# Side-chain edits to a nanobody against a CENP-V/GFA domain protein

The starting design is a nanobody (VHH) that sits with all three CDR loops against its target, a CENP-V/GFA domain-containing protein from Alphaproteobacteria. The structures here are models, and every effect on binding is a prediction drawn from them, not a measurement.

Target sequence: MPIFHAKCPCGALSLEVDGDPLHNHSCTCTRCQRASGSALSHNVWFREGDVRIVSGDYSTWFPQGESTPEVMKAFCRICGGGGFSKSGDYFPGSVVIAGGTFADPAFPAPDHVHWWNNRPHWIGLAEAIERHGEG

Starting design: EVQLVESGGGLVQPGGSLRLSCAASGFVFRFFVMSWVRQAPGKGLEWIGRINPWGYTEYNPSLKSLVTISRDNSKNTLYLQMNSLRAEDTATYYCARHEHPYFRMKFWGQGTTVTVSS

A model of the two together, with the target as the first chain:
């Protein structure tokens, strides 16, 4: 039974996932570049019931404000590093974890990337990853 | 280029039913959350509902009993079924694609007009 472990950089916020991803993708839009501080985001979707917070305090941020539907991002209170997010009514009962927080070279790859036309000019991805340029 | 083309609008009598279609091209339809939105003459936009890639739907509570959203990923088509139509349902109906990461509606069709009148 696969169990995935995700941690923030300082290790204080720790998650355990007992279940396969529902969805696994990346995005190279400029918003995802700013949010991640990277050339791309890696967004791995899980059932909320498969994810357990093993330890740690987190802070939250609501990018869309207070209305429903809402998106919520959670991050380590100590180091600011990546945790998880919830997509509210868009994907009910799901949680999104940044794939890099698993820090596992064998972690499953994304099957597609959004907004490929907005990528930094120097990046590429494995051929099997489906690209679409404008979304 | 991304295109969304609505069809199926027209004149319908009160109490009637109508199914609208939205043909998608220029992107991989099966990966996107899609919405229907309407605008009655002289009014603001009213969100009807959405459907995600897995088929889960969420509706505007005031319209939930009157509408059903579905999709056919093999045909790149989004549908809106409307029942028990009333005069106040007269509007231009748009489909829209939500974009990652915050799911804002950015790409819109040109709309199809529904008139509910006897």
């Amino acid at each position: 039974m696969p169990i995935f472990h995700a941690k923030c950089p300082c290790g204080a916020l720790s998650l355990e996932v007992d279940g396969d991803p529902l969805h696994n993708h990346s995005c190279t839009c400029t918003r995802c570049q700013r949010a991640s501080g990277s050339a791309l985001s890696h967004n791995v979707w899980f059932r909320e019931g498969d994810v357990r917070i093993v330890s740690g305090d987190y802070s939250t941020w609501f990018p869309q404000g207070e209305s429903t539907p809402e998106v919520m991002k959670a991050f380590c209170r100590i180091c600011g590093g990546g945790g998880f997010s919830k997509s509210g009514d868009y994907f009910p009962g799901s949680v999104v974890i940044a794939g890099g927080t698993f820090a596992d070279p064998a972690f499953p790859a994304p099957d597609h990337v959004h907004w490929w036309n907005n990528r930094p000019h120097w990046i590429g991805l494995a051929e099997a990853i489906e690209r679409h340029g404008e979304g | 280029e991304v295109q969304l083309v609505e069809s199926g609008g027209g004149l319908v009598q009160p109490g009637g039913s109508l199914r609208l279609s939205c043909a998608a091209s220029g992107f991989v339809f099966r990966f996107f959350v899609m919405s229907w939105v309407r605008q009655a003459p002289g009014k603001g936009l009213e969100w009807i509902g959405r459907i995600n890639p897995w088929g889960y739907t969420e509706y505007n509570p005031s319209l939930k009993s009157l509408v059903t959203i579905s999709r056919d990923n093999s045909k790149n088509t989004l549908y809106l079924q409307m029942n028990s139509l009333r005069a106040e349902d007269t509007a231009t109906y748009y489909c829209a694609r939500h974009e990652h990461p915050y799911f804002r509606m950015k790409f819109w069709g040109q709309g199809t007009t529904v008139t509910v009148s006897s």

Residues are numbered sequentially along each chain, not by an antibody scheme. Binder V33 and F103 lie against the aromatic target loop residues Y90 and F91, and CDR2 gathers around the same pair. Binder V28 to F32 face a histidine-rich surface that includes target H23, H112, H114 and H132. In CDR3, P101 and Y102 meet the helix carrying target R31.

## Round 1: V28→H/F31→Y

With V28→H/F31→Y, computed binding goes down relative to the starting design. Binder V28 originally rests on target E130 and H132, and binder F31 on target H23 and H112. The variant cannot be placed reliably, so its contacts are unknown, and this round cannot separate the two edits. The start remains the working design.

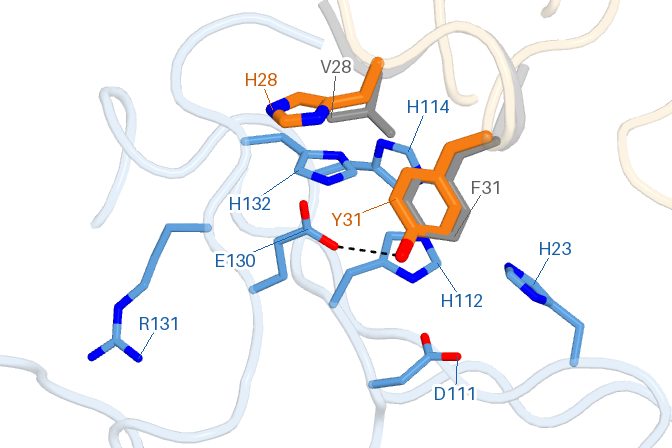
V28→H/F31→Y near target H23, H112, E130 and H132, with old side chains in gray, new ones in orange and target residues in blue. These views use one predicted model apiece and draw its polar contacts as dashes; the text follows the consensus of the predictions, so the two can differ.

## Round 2: R30→N/E99→W

The modelled interface deteriorates with R30→N/E99→W, and neither edit is kept. Binder R30 forms a salt bridge with target E130, while binder E99 grazes target R31 and W115. No dependable pose emerges afterwards. Losing either charge, or having to house a bulky indole, could be responsible.

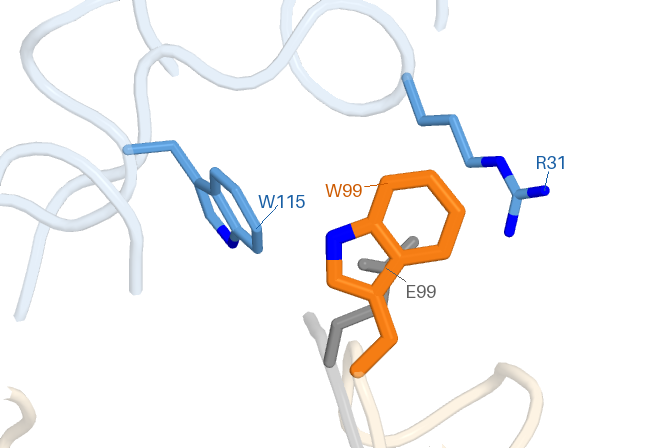
E99→W beside target R31 and W115.

## Round 3: V33→A

V33→A sends computed binding down. The valine lies against target Y90 and F91, and alanine's single methyl group probably covers too little of those rings, although the variant's placement is uncertain. The working design is unchanged.

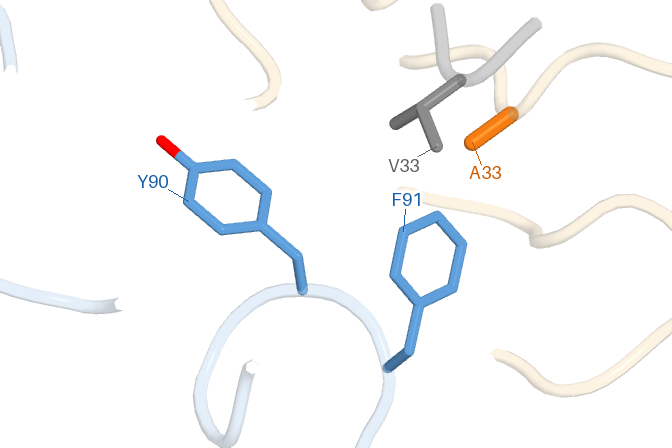
V33→A beside target Y90 and F91.

## Round 4: F31→Y/V33→I

With F31→Y/V33→I, the modelled interface improves. Binder Y31 retains the phenylalanine's contacts with target H23 and H112, reaches H132 and forms a hydrogen bond with E130. Binder I33 meets target Y90 and F91 as valine does, and binder H100 gains a hydrogen bond to target H114. A ring with a hydroxyl plausibly suits the polar histidine surface, but this round alone cannot apportion credit. Both edits enter the working design.

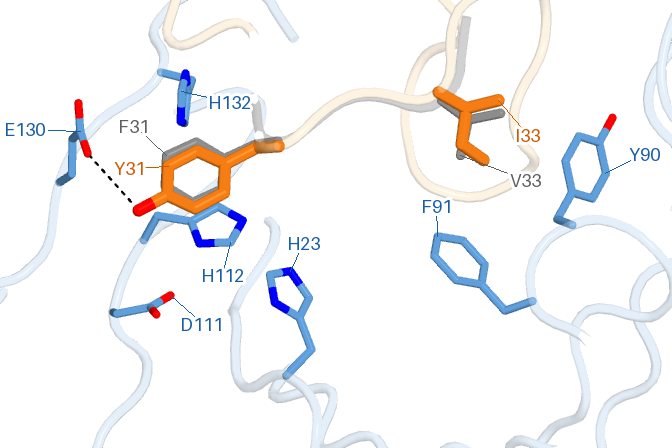
F31→Y/V33→I among target H23, Y90, F91, H112, E130 and H132.

## Round 5: V28→H

Computed binding goes down when V28→H is made alone. Valine touches target E130 and H132, whereas histidine retains only H132. Binder W54 also loses target S94, and binder E99 loses target W115. The larger, more polar ring seems to fit less well, which may also bear on round 1. V28 stays.

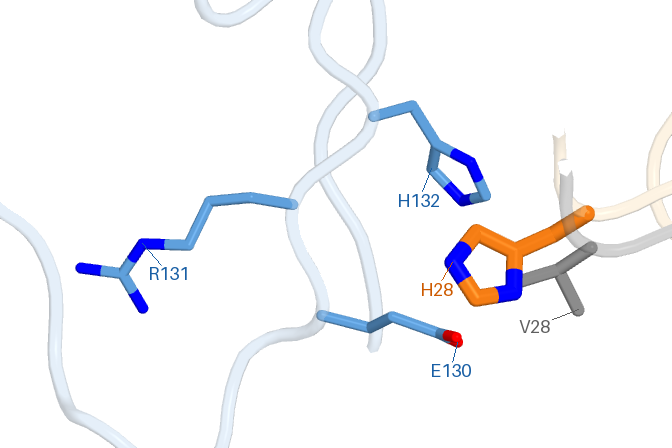
V28→H beside target E130, R131 and H132.

## Round 6: P53→I

P53→I makes the modelled interface deteriorate sharply. Binder P53 sits against target F91, and the variant has no well-defined placement. Isoleucine is also hydrophobic, so proline's compact shape or its restraint on the CDR2 backbone is probably what matters. The proline is retained.

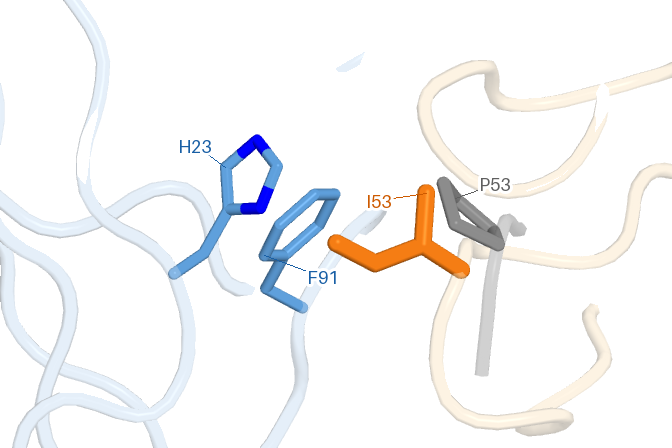
P53→I beside target H23 and F91.

## Round 7: Y102→A/K106→L

Under Y102→A/K106→L, computed binding goes down steeply, and the pair is dropped. Binder Y102 lies against target R31 and P63, while binder K106 only brushes target W115. Removing the aromatic ring is the likelier cause, but the edits are not separated and the resulting pose is too uncertain to read.

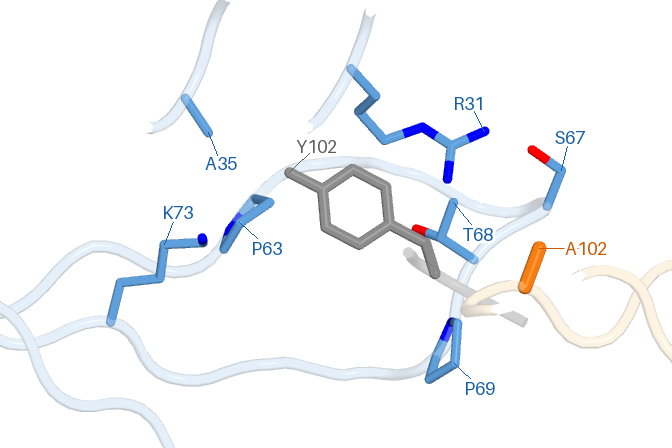
Y102→A near target R31, A35, P63 and K73.

## Round 8: P101→G

The modelled interface deteriorates greatly with P101→G. The proline contacts target C29 and C32, and without it the binder has no reliable pose. Glycine removes the ring's packing surface and frees the backbone, either of which could unsettle CDR3. P101 stays.

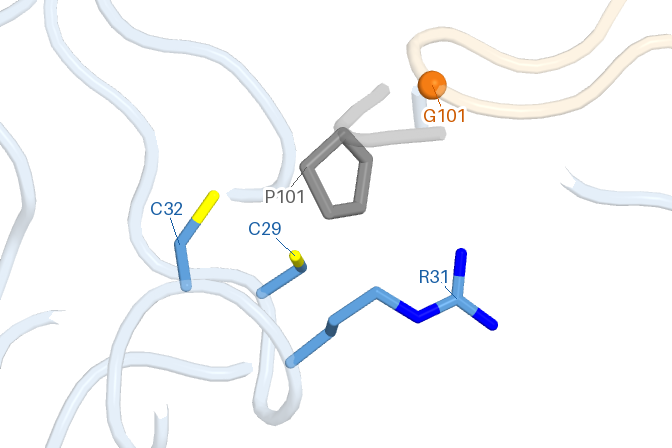
P101→G beside target C29, R31 and C32.

## Round 9: R97→Y

R97→Y takes computed binding far down and is not adopted. The arginine donates a hydrogen bond to the backbone of target E134. The variant's contacts cannot be assigned, so it is unclear whether that bond matters or whether a rigid ring simply fits poorly at the base of CDR3.

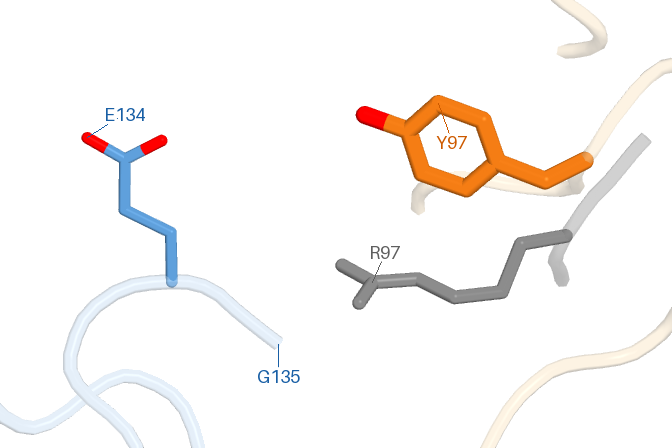
R97→Y beside target E134 and G135.

## Round 10: R97→Y/P101→L

With R97→Y/P101→L, the modelled interface deteriorates severely. The edits replace the binder residues that meet the target's E134 backbone and its C29 and C32, and no trustworthy pose results. Because R97→Y is very damaging alone, little can be concluded about leucine at position 101. Neither edit is kept.

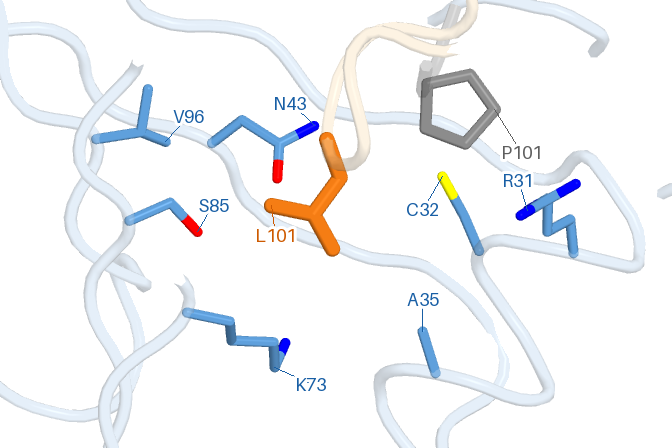
P101→L near target R31, C32, A35 and K73.

## Round 11: I33→M

Computed binding goes down with I33→M. Isoleucine touches both target Y90 and F91, but methionine touches only Y90, and the binder shifts. Binder N52 and P53 stop packing against target F91, and binder R50 against target Y90. New contacts from binder Y31, W54 and Y102 to target E130, Y90 and T68, respectively, apparently do not compensate. A β-branched side chain seems to seat the aromatic pair better than a long, flexible one, and I33 stays.

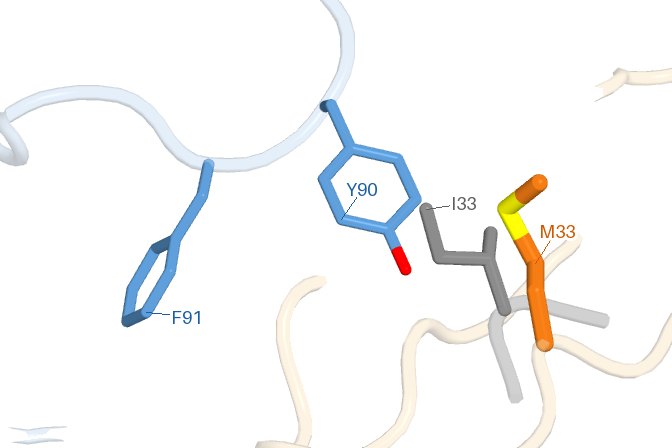
I33→M beside target Y90 and F91.

## Round 12: E58→K

Computed binding goes up with E58→K. The glutamate has no lasting target contact, whereas lysine forms salt bridges with target E70 and D89 and lies against D89. Replacing a negative charge with a positive one beside two carboxylates is the likely benefit, even though binder H100 loses its hydrogen bond to target H114. K58 joins the working design.

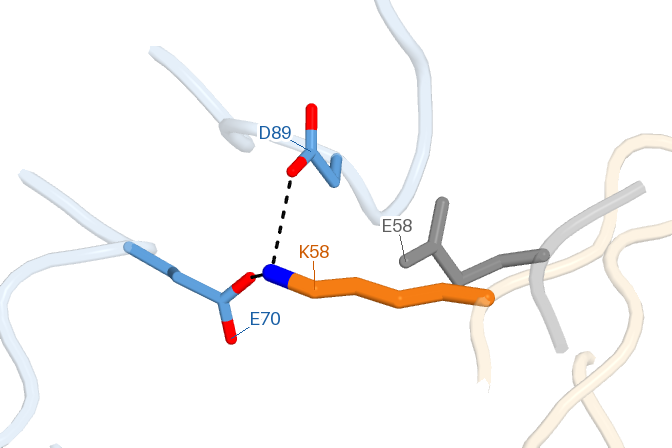
E58→K beside target E70 and D89.

## Round 13: R104→L

R104→L improves the modelled interface and is carried forward. Arginine finds no consistent partner, while leucine settles against target Q64. Binder E99 gains packing with target R31, and binder Y102 with target A35, suggesting that the shorter, neutral side chain lets CDR3 sit more snugly. Binder F32 loses target H114, and binder R97 loses its bond to the target E134 backbone, so that bond alone is unlikely to explain round 9.

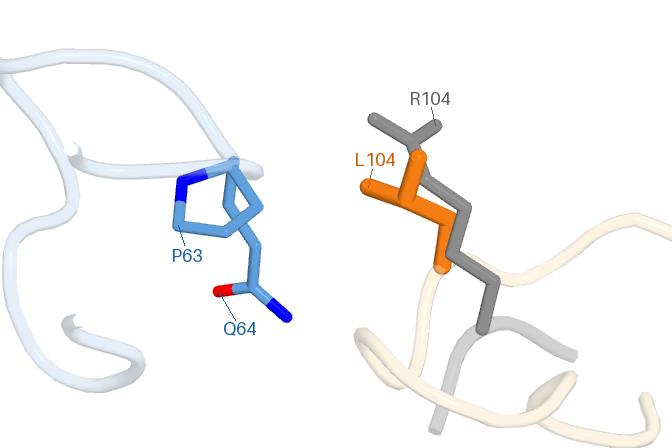
R104→L beside target P63 and Q64.

## Round 14: K58→Y/L104→S

After K58→Y/L104→S, computed binding goes down. Binder Y58 touches target D89 but cannot replace the salt bridges to E70 and D89, and serine gives up leucine's contact with target Q64. Binder F103 gains target V71, while binder Y102 loses target A35. Either edit could account for the decline, and the working design keeps K58 and L104.

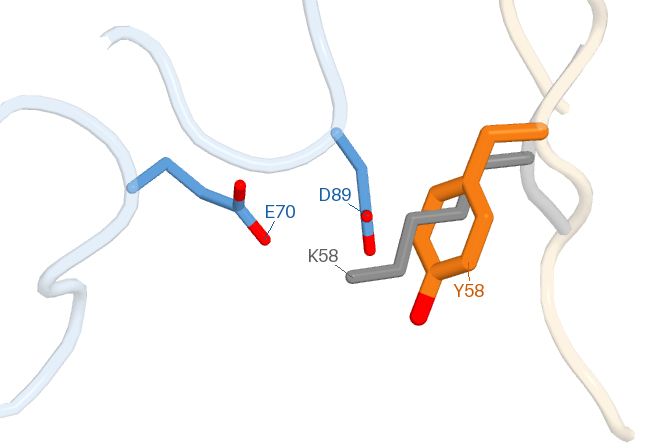
K58→Y beside target E70 and D89.

## Round 15: E99→S

The modelled interface deteriorates with E99→S. Glutamate lies against target R31 and forms a salt bridge with it, whereas serine only skims target G135. The binder shifts, with CDR1 gaining contacts to target D111 and H132, while binder R50 loses its salt bridge to target E70 and binder Y56 leaves target D89. The charge pair with R31 probably helps to orient the binder. E99 is retained.

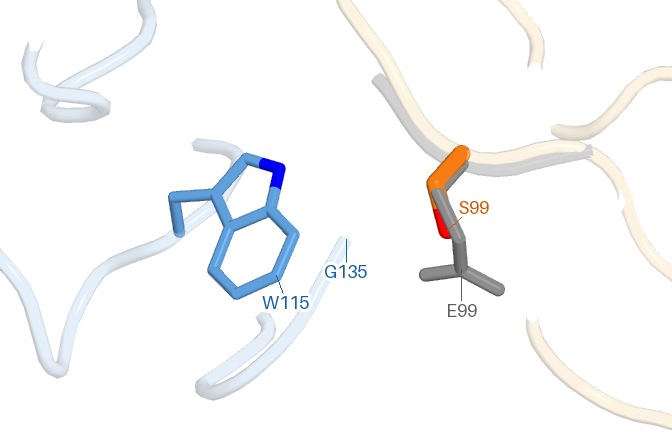
E99→S near target W115 and G135, with the old binder laid onto the new pose.

## Round 16: I33→V

I33→V leaves computed binding about the same. Both side chains contact target Y90 and F91, so isoleucine's extra carbon appears dispensable. This points to F31→Y as the more useful edit of round 4, although the comparison is made in a later background. The working design keeps I33.

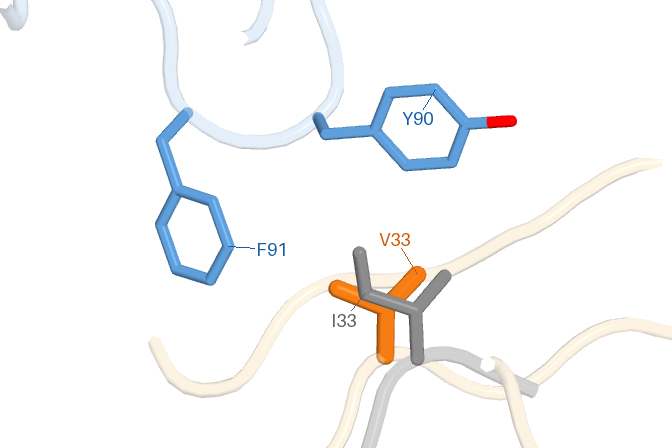
I33→V beside target Y90 and F91.

## Round 17: P53→W/Y56→R

With P53→W/Y56→R, computed binding goes down sharply, and both edits are set aside. Tryptophan retains proline's contact with target F91 and adds W45. Arginine retains tyrosine's contact with target P92 but not D89. Binder V2 and F103 gain target E134 and W45, respectively, yet binder I33 loses target F91 and binder K58 loses its salt bridge to target E70. The added contacts seem to come at the expense of more valuable ones. Loss of the proline would agree with round 6, but Y56→R may contribute.

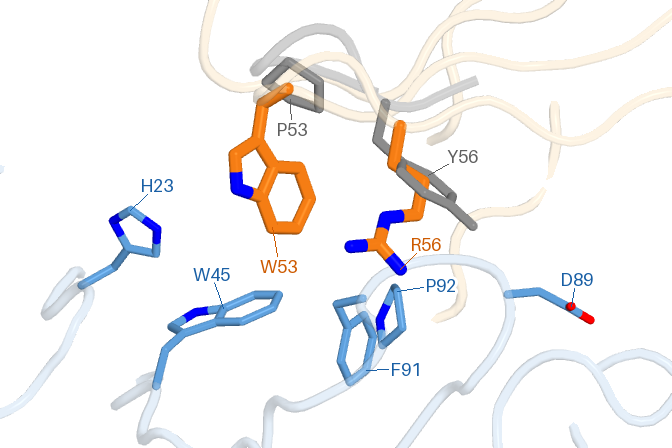
P53→W/Y56→R among target H23, W45, D89, F91 and P92.

## The final design: F31→Y/V33→I/E58→K/R104→L

The best of the series is the working design from round 13. Its computed binding is far above that of the start, and its interface is modelled with confidence.

Final design: EVQLVESGGGLVQPGGSLRLSCAASGFVFRYFIMSWVRQAPGKGLEWIGRINPWGYTKYNPSLKSLVTISRDNSKNTLYLQMNSLRAEDTATYYCARHEHPYFLMKFWGQGTTVTVSS

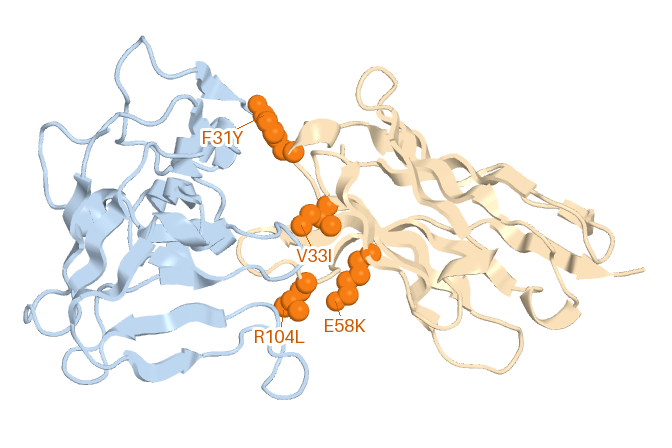
The whole final complex, with the target in pale blue, the binder in pale orange and the side chains that differ from the start as orange spheres.

## What the predictions favor

The predictions favor a binder that closely surrounds target Y90 and F91. Binder position 33 suits valine or isoleucine, with alanine apparently too small and methionine poorly shaped. Binder R50, N52, P53, W54, H98 and F103 complete this patch, and both variants lacking P53 fare much worse.

Around that patch, complementary charges are favored: lysine at binder position 58 for target E70 and D89, and glutamate at position 99 for target R31. In CDR3, the preferred residues are P101 against the target helix, an aromatic Y102 against target A35, W61 and P63, and leucine at 104 against target Q64. In CDR1, valine is favored over histidine at 28, and tyrosine probably suits 31, facing target H114 and H132.

The models argue against replacing either loop proline, putting tyrosine at position 97 or removing the paired charges, and, less directly, against trimming Y102 to alanine. Extra contacts offer no predicted advantage in these variants when they come with a disturbed fit around target E70, D89, Y90 and F91.